# Nanobody designs against the replication initiation protein RepC

The target is the replication initiation protein RepC from Erythrobacter donghaensis.

Target sequence: MTRKEAHLLFTSGREFIPATDDHQDWIIAACDIGKKLNINPRLMAKGFETLGIEQMLWGLHIVQWRVTEGMIDKNAGAYFNGMLRKAQTNELDLDRTIWGIRTEMGLRN

Starting nanobody, numbered sequentially along the chain: DVQLVESGGGLVQPGGSLRLSCAYSGSTSSIKDIDWYRQAPGKERELVAGIYYDKRIGADSTNYADSVKGRFTISRDSAKNTVYLQMNSLKPEDTAVYYCNALAIIGNKPHFYWGQGTQVTVSS

Co-folded model of the target and the binder:
């Protein structure tokens, strides 16, 4: 997932797409999403340790998008923690999730 | 290492005002964000306000929880290494321990630091 691809996909979260490929900008962007979603810093730290910088950023963009689209009833932190549990058991597949989002947004299968 | 020390808490009547201070020290050039959180008894710690330097505009940007917008103002004095939370029109539901939190990035690794907290009590 590139920044250009994210800009096209995450239309409700474009303000959180980092301006450069500098890892500090990516960490800051991920943390900005976490604040908007009221995800506590302890869970954020666990996310960075579990996913690394790149998957952390795109995972949080997915959560932000799903919240904005009304797909998550309540607790974005609980949803994100579930994502981390899947990552810890090698069951997380962000590429498959992103493909599903592309289909939902207009690829129609 | 980053150290954070909060001050300015106390007892105040409803409608009153307080100014909290967060003095930060240590590896201060590594700090990217400074935020205020609060925790009321029996509740989860929640974000109140945040301040960060936004490279896109060359200035600080701020954010606020909906429950405090229009009443609280976060600001920074970089010369004093201090972030302030001006709290106006205080309500009993603002009663909590207020903590400051810093995000620092060292060696492309994020670190989160907490102060010890300062008690704010809004009561008749």
């Amino acid at each position: 997932m590139t920044r250009k691809e994210a800009h096209l996909l995450f239309t409700s979260g474009r303000e959180f797409i980092p301006a450069t490929d500098d890892h500090q900008d990516w960490i800051i962007a991920a943390c900005d999403i976490g604040k908007k979603l009221n995800i506590n810093p302890r869970l954020m730290a666990k996310g960075f340790e579990t996913l690394g910088i790149e998957q952390m950023l795109w995972g949080l963009h997915i959560v932000q998008w799903r919240v904005t689209e009304g797909m998550i009833d309540k607790n974005a932190g609980a949803y994100f923690n579930g994502m981390l549990r899947k990552a810890q058991t090698n069951e997380l597949d962000l590429d498959r999730t992103i493909w599903g989002i592309r289909t939902e947004m207009g690829l129609r299968n | 290492d980053v150290q954070l020390v909060e001050s300015g808490g106390g007892l105040v009547q409803p409608g009153g005002s307080l100014r909290l201070s967060c003095a930060y020290s240590g590896s201060t050039s590594s700090i990217k964000d400074i935020d205020w959180y609060r925790q009321a008894p029996g509740k989860e710690r929640e974000l109140v306000a945040g301040i960060y330097y936004d490279k896109r505009i060359g200035a600080d940007s701020t954010n606020y929880a909906d429950s405090v917008k229009g009443r609280f103002t976060i600001s920074r004095d970089s010369a004093k290494n201090t972030v302030y939370l001006q709290m106006n029109s205080l309500k009993p539901e603002d009663t909590a321990v207020y903590y400051c939190n810093a995000l620092a990035i060292i060696g492309n690794k994020p670190h989160f630091y907490w102060g010890q907290g300062t008690q704010v009590t809004v009561s008749s």

Every structure and outcome here is a computer prediction, and none is a laboratory measurement.

## Trial 1: D33->S

Binder D33, in CDR1, packs against target K35 and forms a salt bridge with it, but also sits near the like charge of target D32. Serine here is predicted to improve binding, and the variant becomes the template, the best design so far and the base for further changes. S33 hydrogen-bonds to target K35. Relief from the repulsion with target D32 probably outweighs the lost salt bridge.

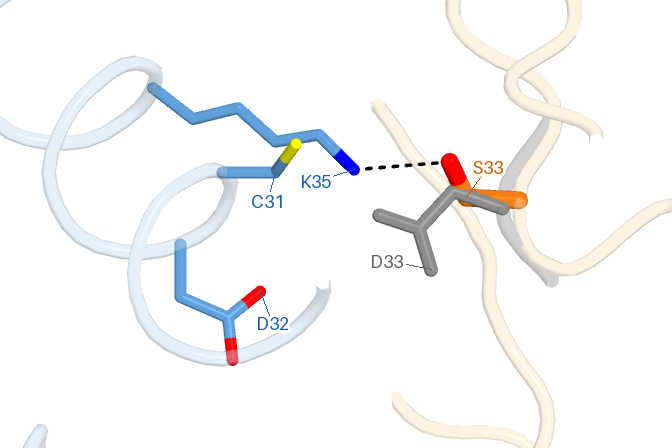
Binder D33->S beside target C31, D32 and K35, with the old side chain gray, the new one orange and the target's residues blue. Each close-up shows one of several predicted models, with close polar atoms joined by dashes; the discussion ignores those that don't recur across predictions.

## Trial 2: S33->P

Proline replaces the template's S33, the hydrogen-bond partner of target K35. The change is predicted to impair binding severely, so serine stays. P33 only grazes target K35. Binder Y52 and R56 pick up packing on target D32 and E15, respectively, while binder F112 loses target M44. Proline restricts the backbone and has no amide hydrogen, so it may distort CDR1 and shift the binder's fit.

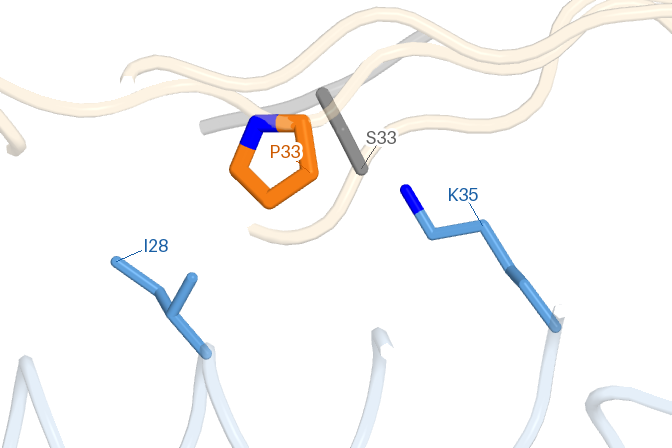
Binder S33->P with target I28 and K35.

## Trial 3: Y52->W

In CDR2, binder Y52 makes only glancing contact with target D32. Tryptophan is predicted to impair binding greatly and is dropped. W52 packs on target K35, but binder F112 loses its contact with target C31. The broad, rigid indole may be hard to fit beside these charged residues without moving the rest of the interface.

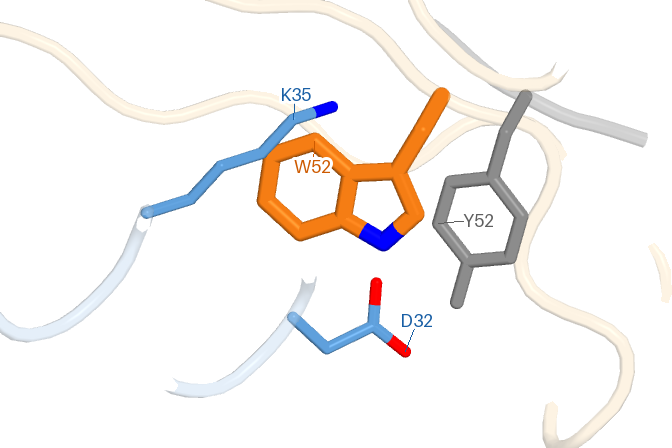
Binder Y52->W near target D32 and K35.

## Trial 4: I105->R

Binder I105, in CDR3, rests on Q24, I27 and I28 of a target helix. With arginine in its place, binding is predicted to be much impaired, and the template stands. The variant has no reliable placement on the target, so its contacts cannot be read. A long, charged side chain is probably a poor match for a patch built largely from isoleucines.

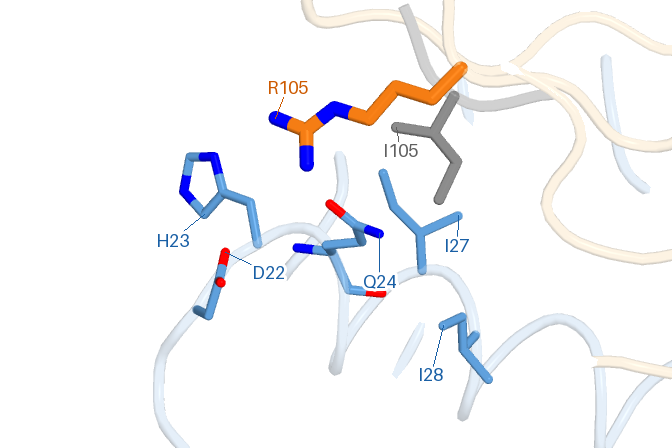
Binder I105->R with target D22, H23, Q24, I27 and I28.

## Trial 5: D35->R + F112->L

Binder D35, in CDR1, forms a salt bridge with target K35, and binder F112, in CDR3, packs against target C31, P41, M44 and A45. Together the changes are predicted to impair binding sharply, and neither is kept. No trustworthy complex emerges. Arginine would face a lysine of like charge, and leucine would cover less of the nonpolar patch, but their effects cannot be separated.

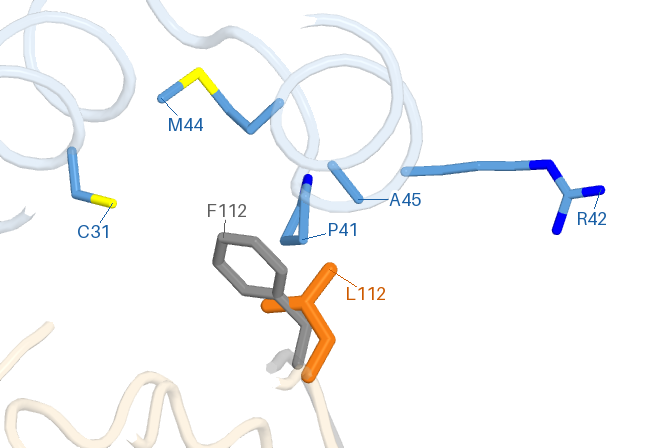
Binder F112->L, laid onto the template's pose, with target C31, P41, R42, M44 and A45.

## Trial 6: D35->I + K55->R

Both original residues form salt bridges, binder D35 with target K35 and binder K55, in CDR2, with target D25. A large impairment of binding is predicted, leaving the template as it is. How this variant would dock is uncertain. Isoleucine cannot pair with a lysine's charge, whereas arginine stays positive, so position 35 is the likelier culprit, although neither change is tested alone.

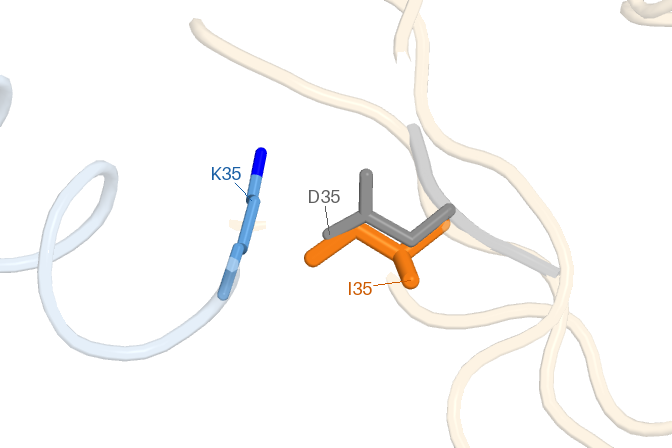
Binder D35->I, laid onto the template's pose, beside target K35.

## Trial 7: D35->G + F112->Y

Glycine replaces binder D35, the partner of target K35, while tyrosine adds a hydroxyl to the binder ring lying on target C31, P41, M44 and A45. This pair is predicted to impair binding heavily and is discarded. Again there is no dependable pose. All the variants lacking binder D35 fare badly, which suggests that its salt bridge matters. Each carries a second change, however, and here a hydroxyl pushed into nonpolar surroundings could also be costly.

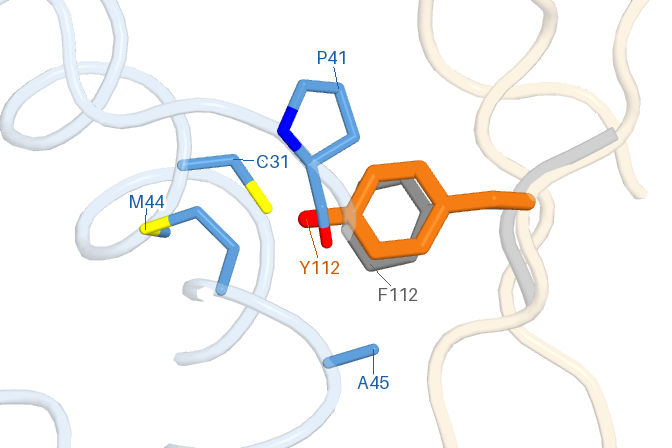
Binder F112->Y, laid onto the template's pose, with target C31, P41, M44 and A45.

## Trial 8: I105->L

Binder I105, which packs on target Q24, I27 and I28, becomes its isomer leucine. The swap is predicted to impair binding, so isoleucine remains. L105 touches the same residues, and binder G107 gains a backbone hydrogen bond to target Q24, but binder F112 loses target C31. Since both leucine and arginine fall short, the site seems to need isoleucine's shape as well as its nonpolar character, perhaps because branching near the backbone helps position CDR3.

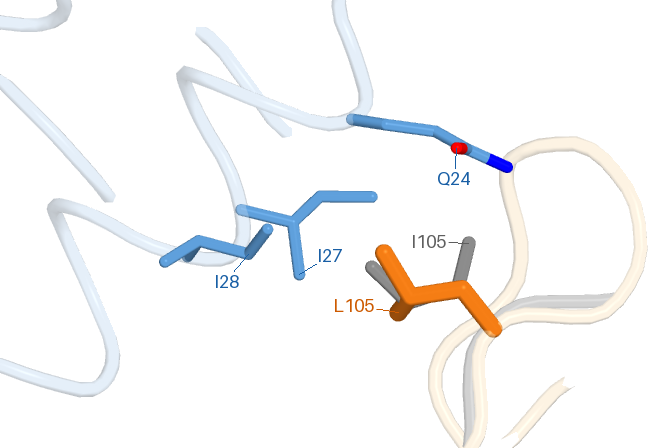
Binder I105->L against target Q24, I27 and I28.

## Trial 9: L103->Y

Binder L103, in CDR3, packs against target C31. Tyrosine here is predicted to impair binding drastically and is not adopted. The variant cannot be placed on the target with confidence. A plausible reading is that leucine fits a confined space against the helix, leaving little room for a longer ring with a polar tip.

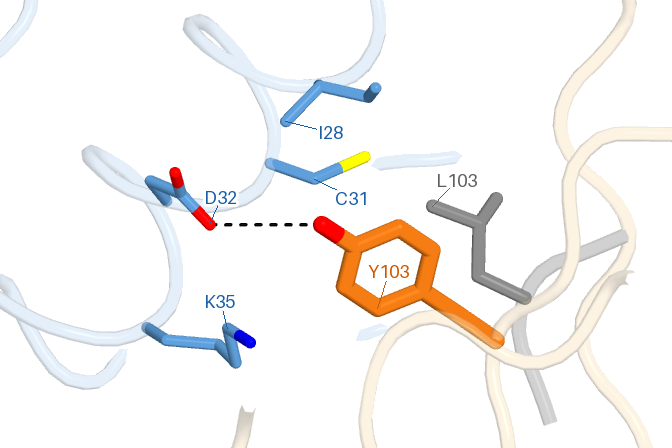
Binder L103->Y with target I28, C31, D32 and K35.

## Trial 10: N108->Y

Binder N108, also in CDR3, lies against target H23. Predicted binding is essentially unchanged with tyrosine, and the template keeps asparagine. Y108 packs on target H23 and extends to Q24. This may be an exposed edge of the interface, where a larger side chain fits but extra contact earns little.

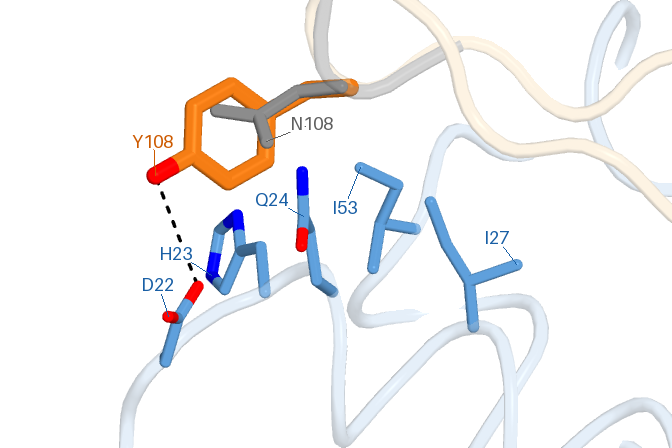
Binder N108->Y near target D22, H23, Q24, I27 and I53.

## Trial 11: K55->G

This change removes the side chain of binder K55, which forms a salt bridge with target D25. It is predicted to impair binding, and lysine is retained. G55 has no persistent contact with the target. The lost charge pair is the simplest explanation, though glycine may also make CDR2 more flexible.

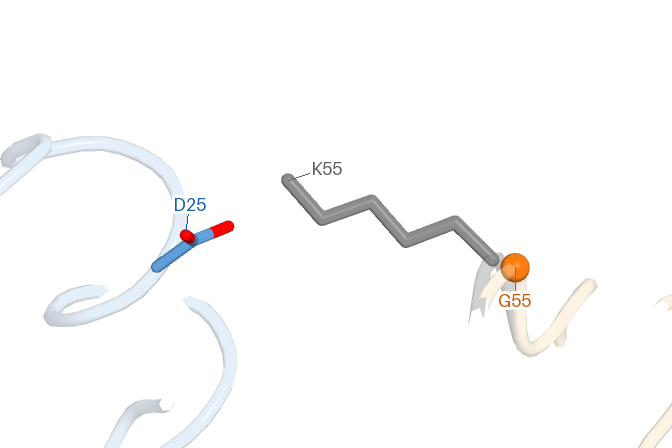
Binder K55->G with target D25.

## Trial 12: N101->Q + I105->L

In CDR3, binder N101 packs on target P41, and binder I105 on target Q24, I27 and I28. The combination is predicted to impair binding markedly, so the template carries on. Q101 only brushes target P41, and L105 keeps Q24 and I27 but loses I28. Binder K55 gains a salt bridge to target D22, while binder S33 loses its hydrogen bond to target K35 and binder F112 comes off target P41. Leucine alone has a milder effect in trial 8, so the longer glutamine probably adds to the disruption.

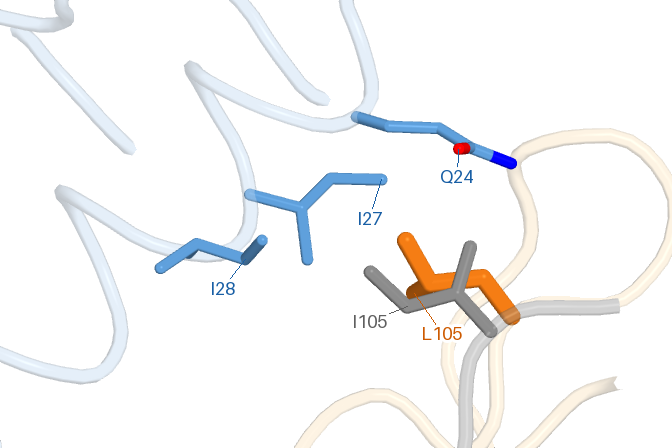
Binder I105->L in the doubly changed variant, with target Q24, I27 and I28.

## Trial 13: S33->A + H111->Y

Binder S33 hydrogen-bonds to target K35, whereas binder H111, in CDR3, has no lasting contact with the target. These changes are predicted to improve binding, and both enter the template. A33 barely reaches target K35, and Y111 still makes no consistent contact. Binder Y52, however, now packs on target I28 and D32 and hydrogen-bonds to that aspartate.

The benefit may be indirect, through a better seating of CDR2, and cannot be assigned to either change. The serine's hydrogen bond appears dispensable, which suggests that position 33 mainly needs to be small and uncharged, without proline's constraint.

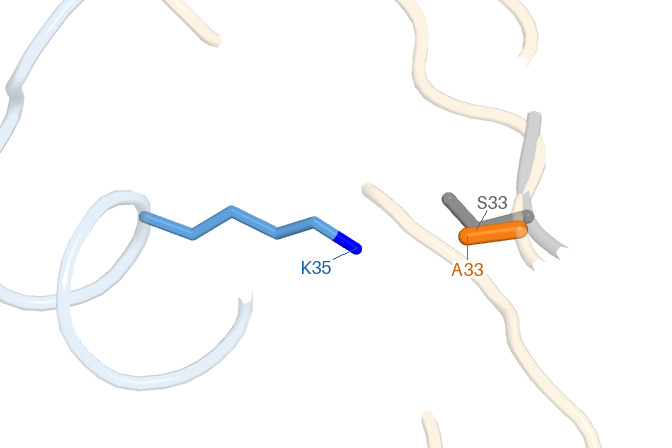
Binder S33->A beside target K35.

## Trial 14: R56->N

In the current template, binder R56 of CDR2 hydrogen-bonds to the backbone of target E15 and packs on target A19. Shortening it to asparagine is predicted to impair binding, so arginine stays. N56 just skims target A19, and binder K32 loses its packing on target I28. Asparagine can donate hydrogen bonds too, but probably lacks the reach to meet this stretch of target backbone.

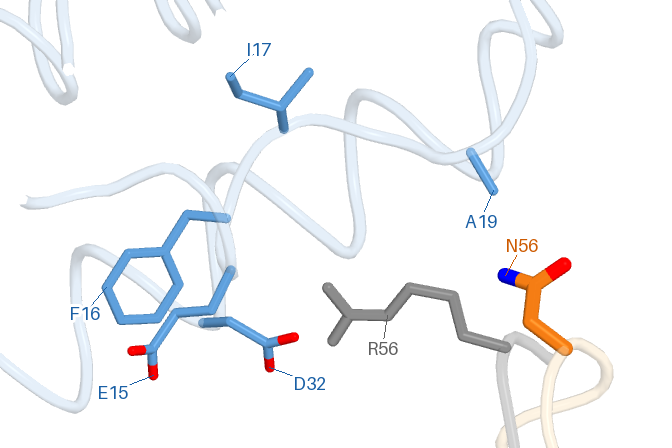
Binder R56->N with target E15, F16, I17, A19 and D32.

## Trial 15: L103->I + P110->F

Binder L103 contacts target C31, and binder P110, in CDR3, packs on target I27 and F48. Binding is predicted to be greatly impaired, and the pair is set aside. No convincing bound arrangement is found. Isoleucine moves the branch point at position 103, while phenylalanine adds bulk at 110 and removes proline's hold on the loop. Either could spoil a close nonpolar fit.

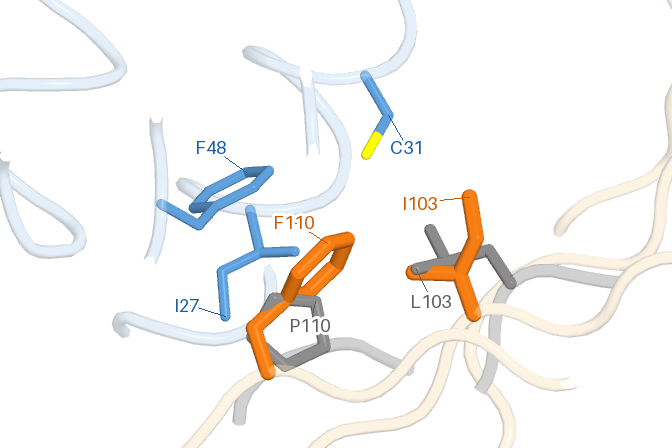
Binder P110->F and L103->I with target I27, C31 and F48.

## Trial 16: N108->V

Binder N108 now makes only light contact with target H23, Q24, I27 and I53. Valine is predicted to leave binding about the same and is not carried forward. V108 packs on target H23, and binder G107 gains a backbone hydrogen bond to target Q24. With asparagine, tyrosine and valine behaving alike, this side chain seems to matter little.

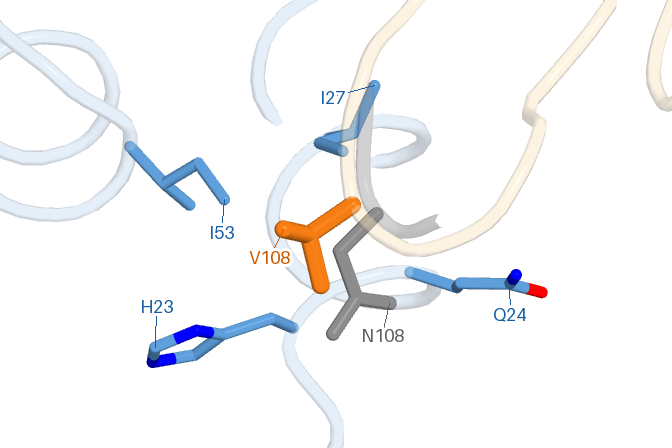
Binder N108->V near target H23, Q24, I27 and I53.

## Trial 17: Y52->R

Binder Y52 packs on target I28 and D32 and hydrogen-bonds to the latter. Arginine is predicted to improve binding, making this variant the template. R52 keeps the packing on target I28 and forms a salt bridge with target D32. Binder R56 also gains hydrogen bonds to the backbone of target I17 and P18. Unlike tryptophan, arginine offers a flexible chain with a positive tip, which probably suits an isoleucine and an aspartate lying side by side.

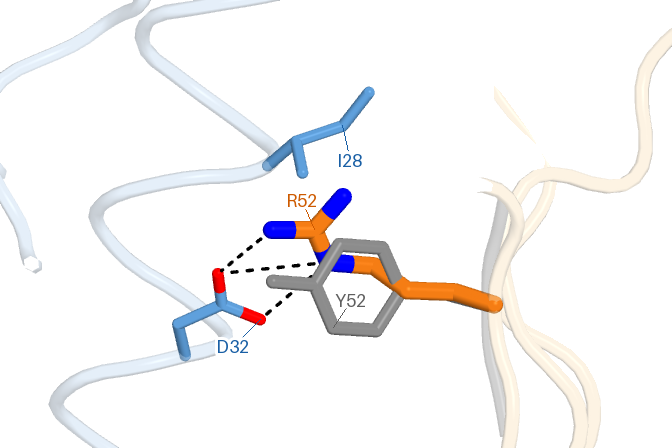
Binder Y52->R with target I28 and D32.

## The best design and what the target wants

The best design comes from trial 17 and differs from the start by D33->A + Y52->R + H111->Y. It is predicted to improve binding greatly over the starting nanobody, and its interface is modelled with confidence.

Final sequence: DVQLVESGGGLVQPGGSLRLSCAYSGSTSSIKAIDWYRQAPGKERELVAGIRYDKRIGADSTNYADSVKGRFTISRDSAKNTVYLQMNSLKPEDTAVYYCNALAIIGNKPYFYWGQGTQVTVSS

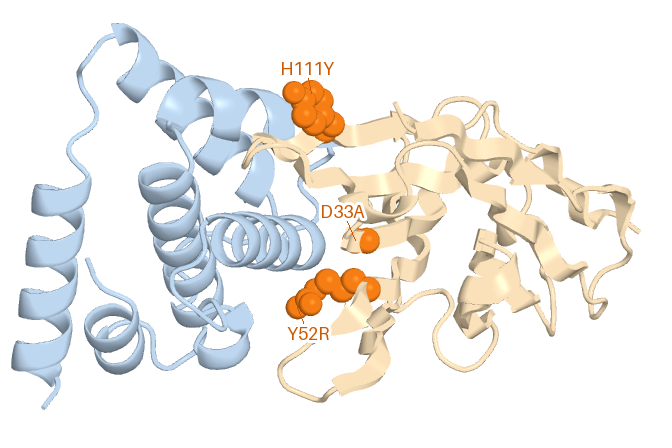
The whole final complex, with the target pale blue, the binder pale orange and the side chains that differ from the start as orange spheres.

The predictions favor a closely fitted nonpolar CDR3. Binder L103 sits on target C31, I105 on target Q24, I27 and I28, P110 on target I27 and F48, and F112 on target C31, P41, M44 and A45. Every variant altering these residues is predicted to impair binding, although P110 and F112 are changed only alongside other positions. Around them, binder K32 packs on target I28, while the framework places Y37 and W114 on target P41 and L47 on target K35; these binder positions are untested.

The predictions also favor complementary charges: an acid at binder 35 for target K35, arginine at 52 for target D32, and lysine at 55 for target D25. A long hydrogen-bond donor, binder R56, reaches the backbone of the target loop at I17 and P18. Position 33 does best small and neutral, 108 tolerates varied side chains, and the value of Y111 alone is unresolved.

On these predictions, the things to avoid are an acid or proline at binder 33, tryptophan at 52, shortened side chains at 55 or 56, probably the loss of the acid at 35 or glutamine at 101, and added bulk, charge or altered branching in the nonpolar core of CDR3.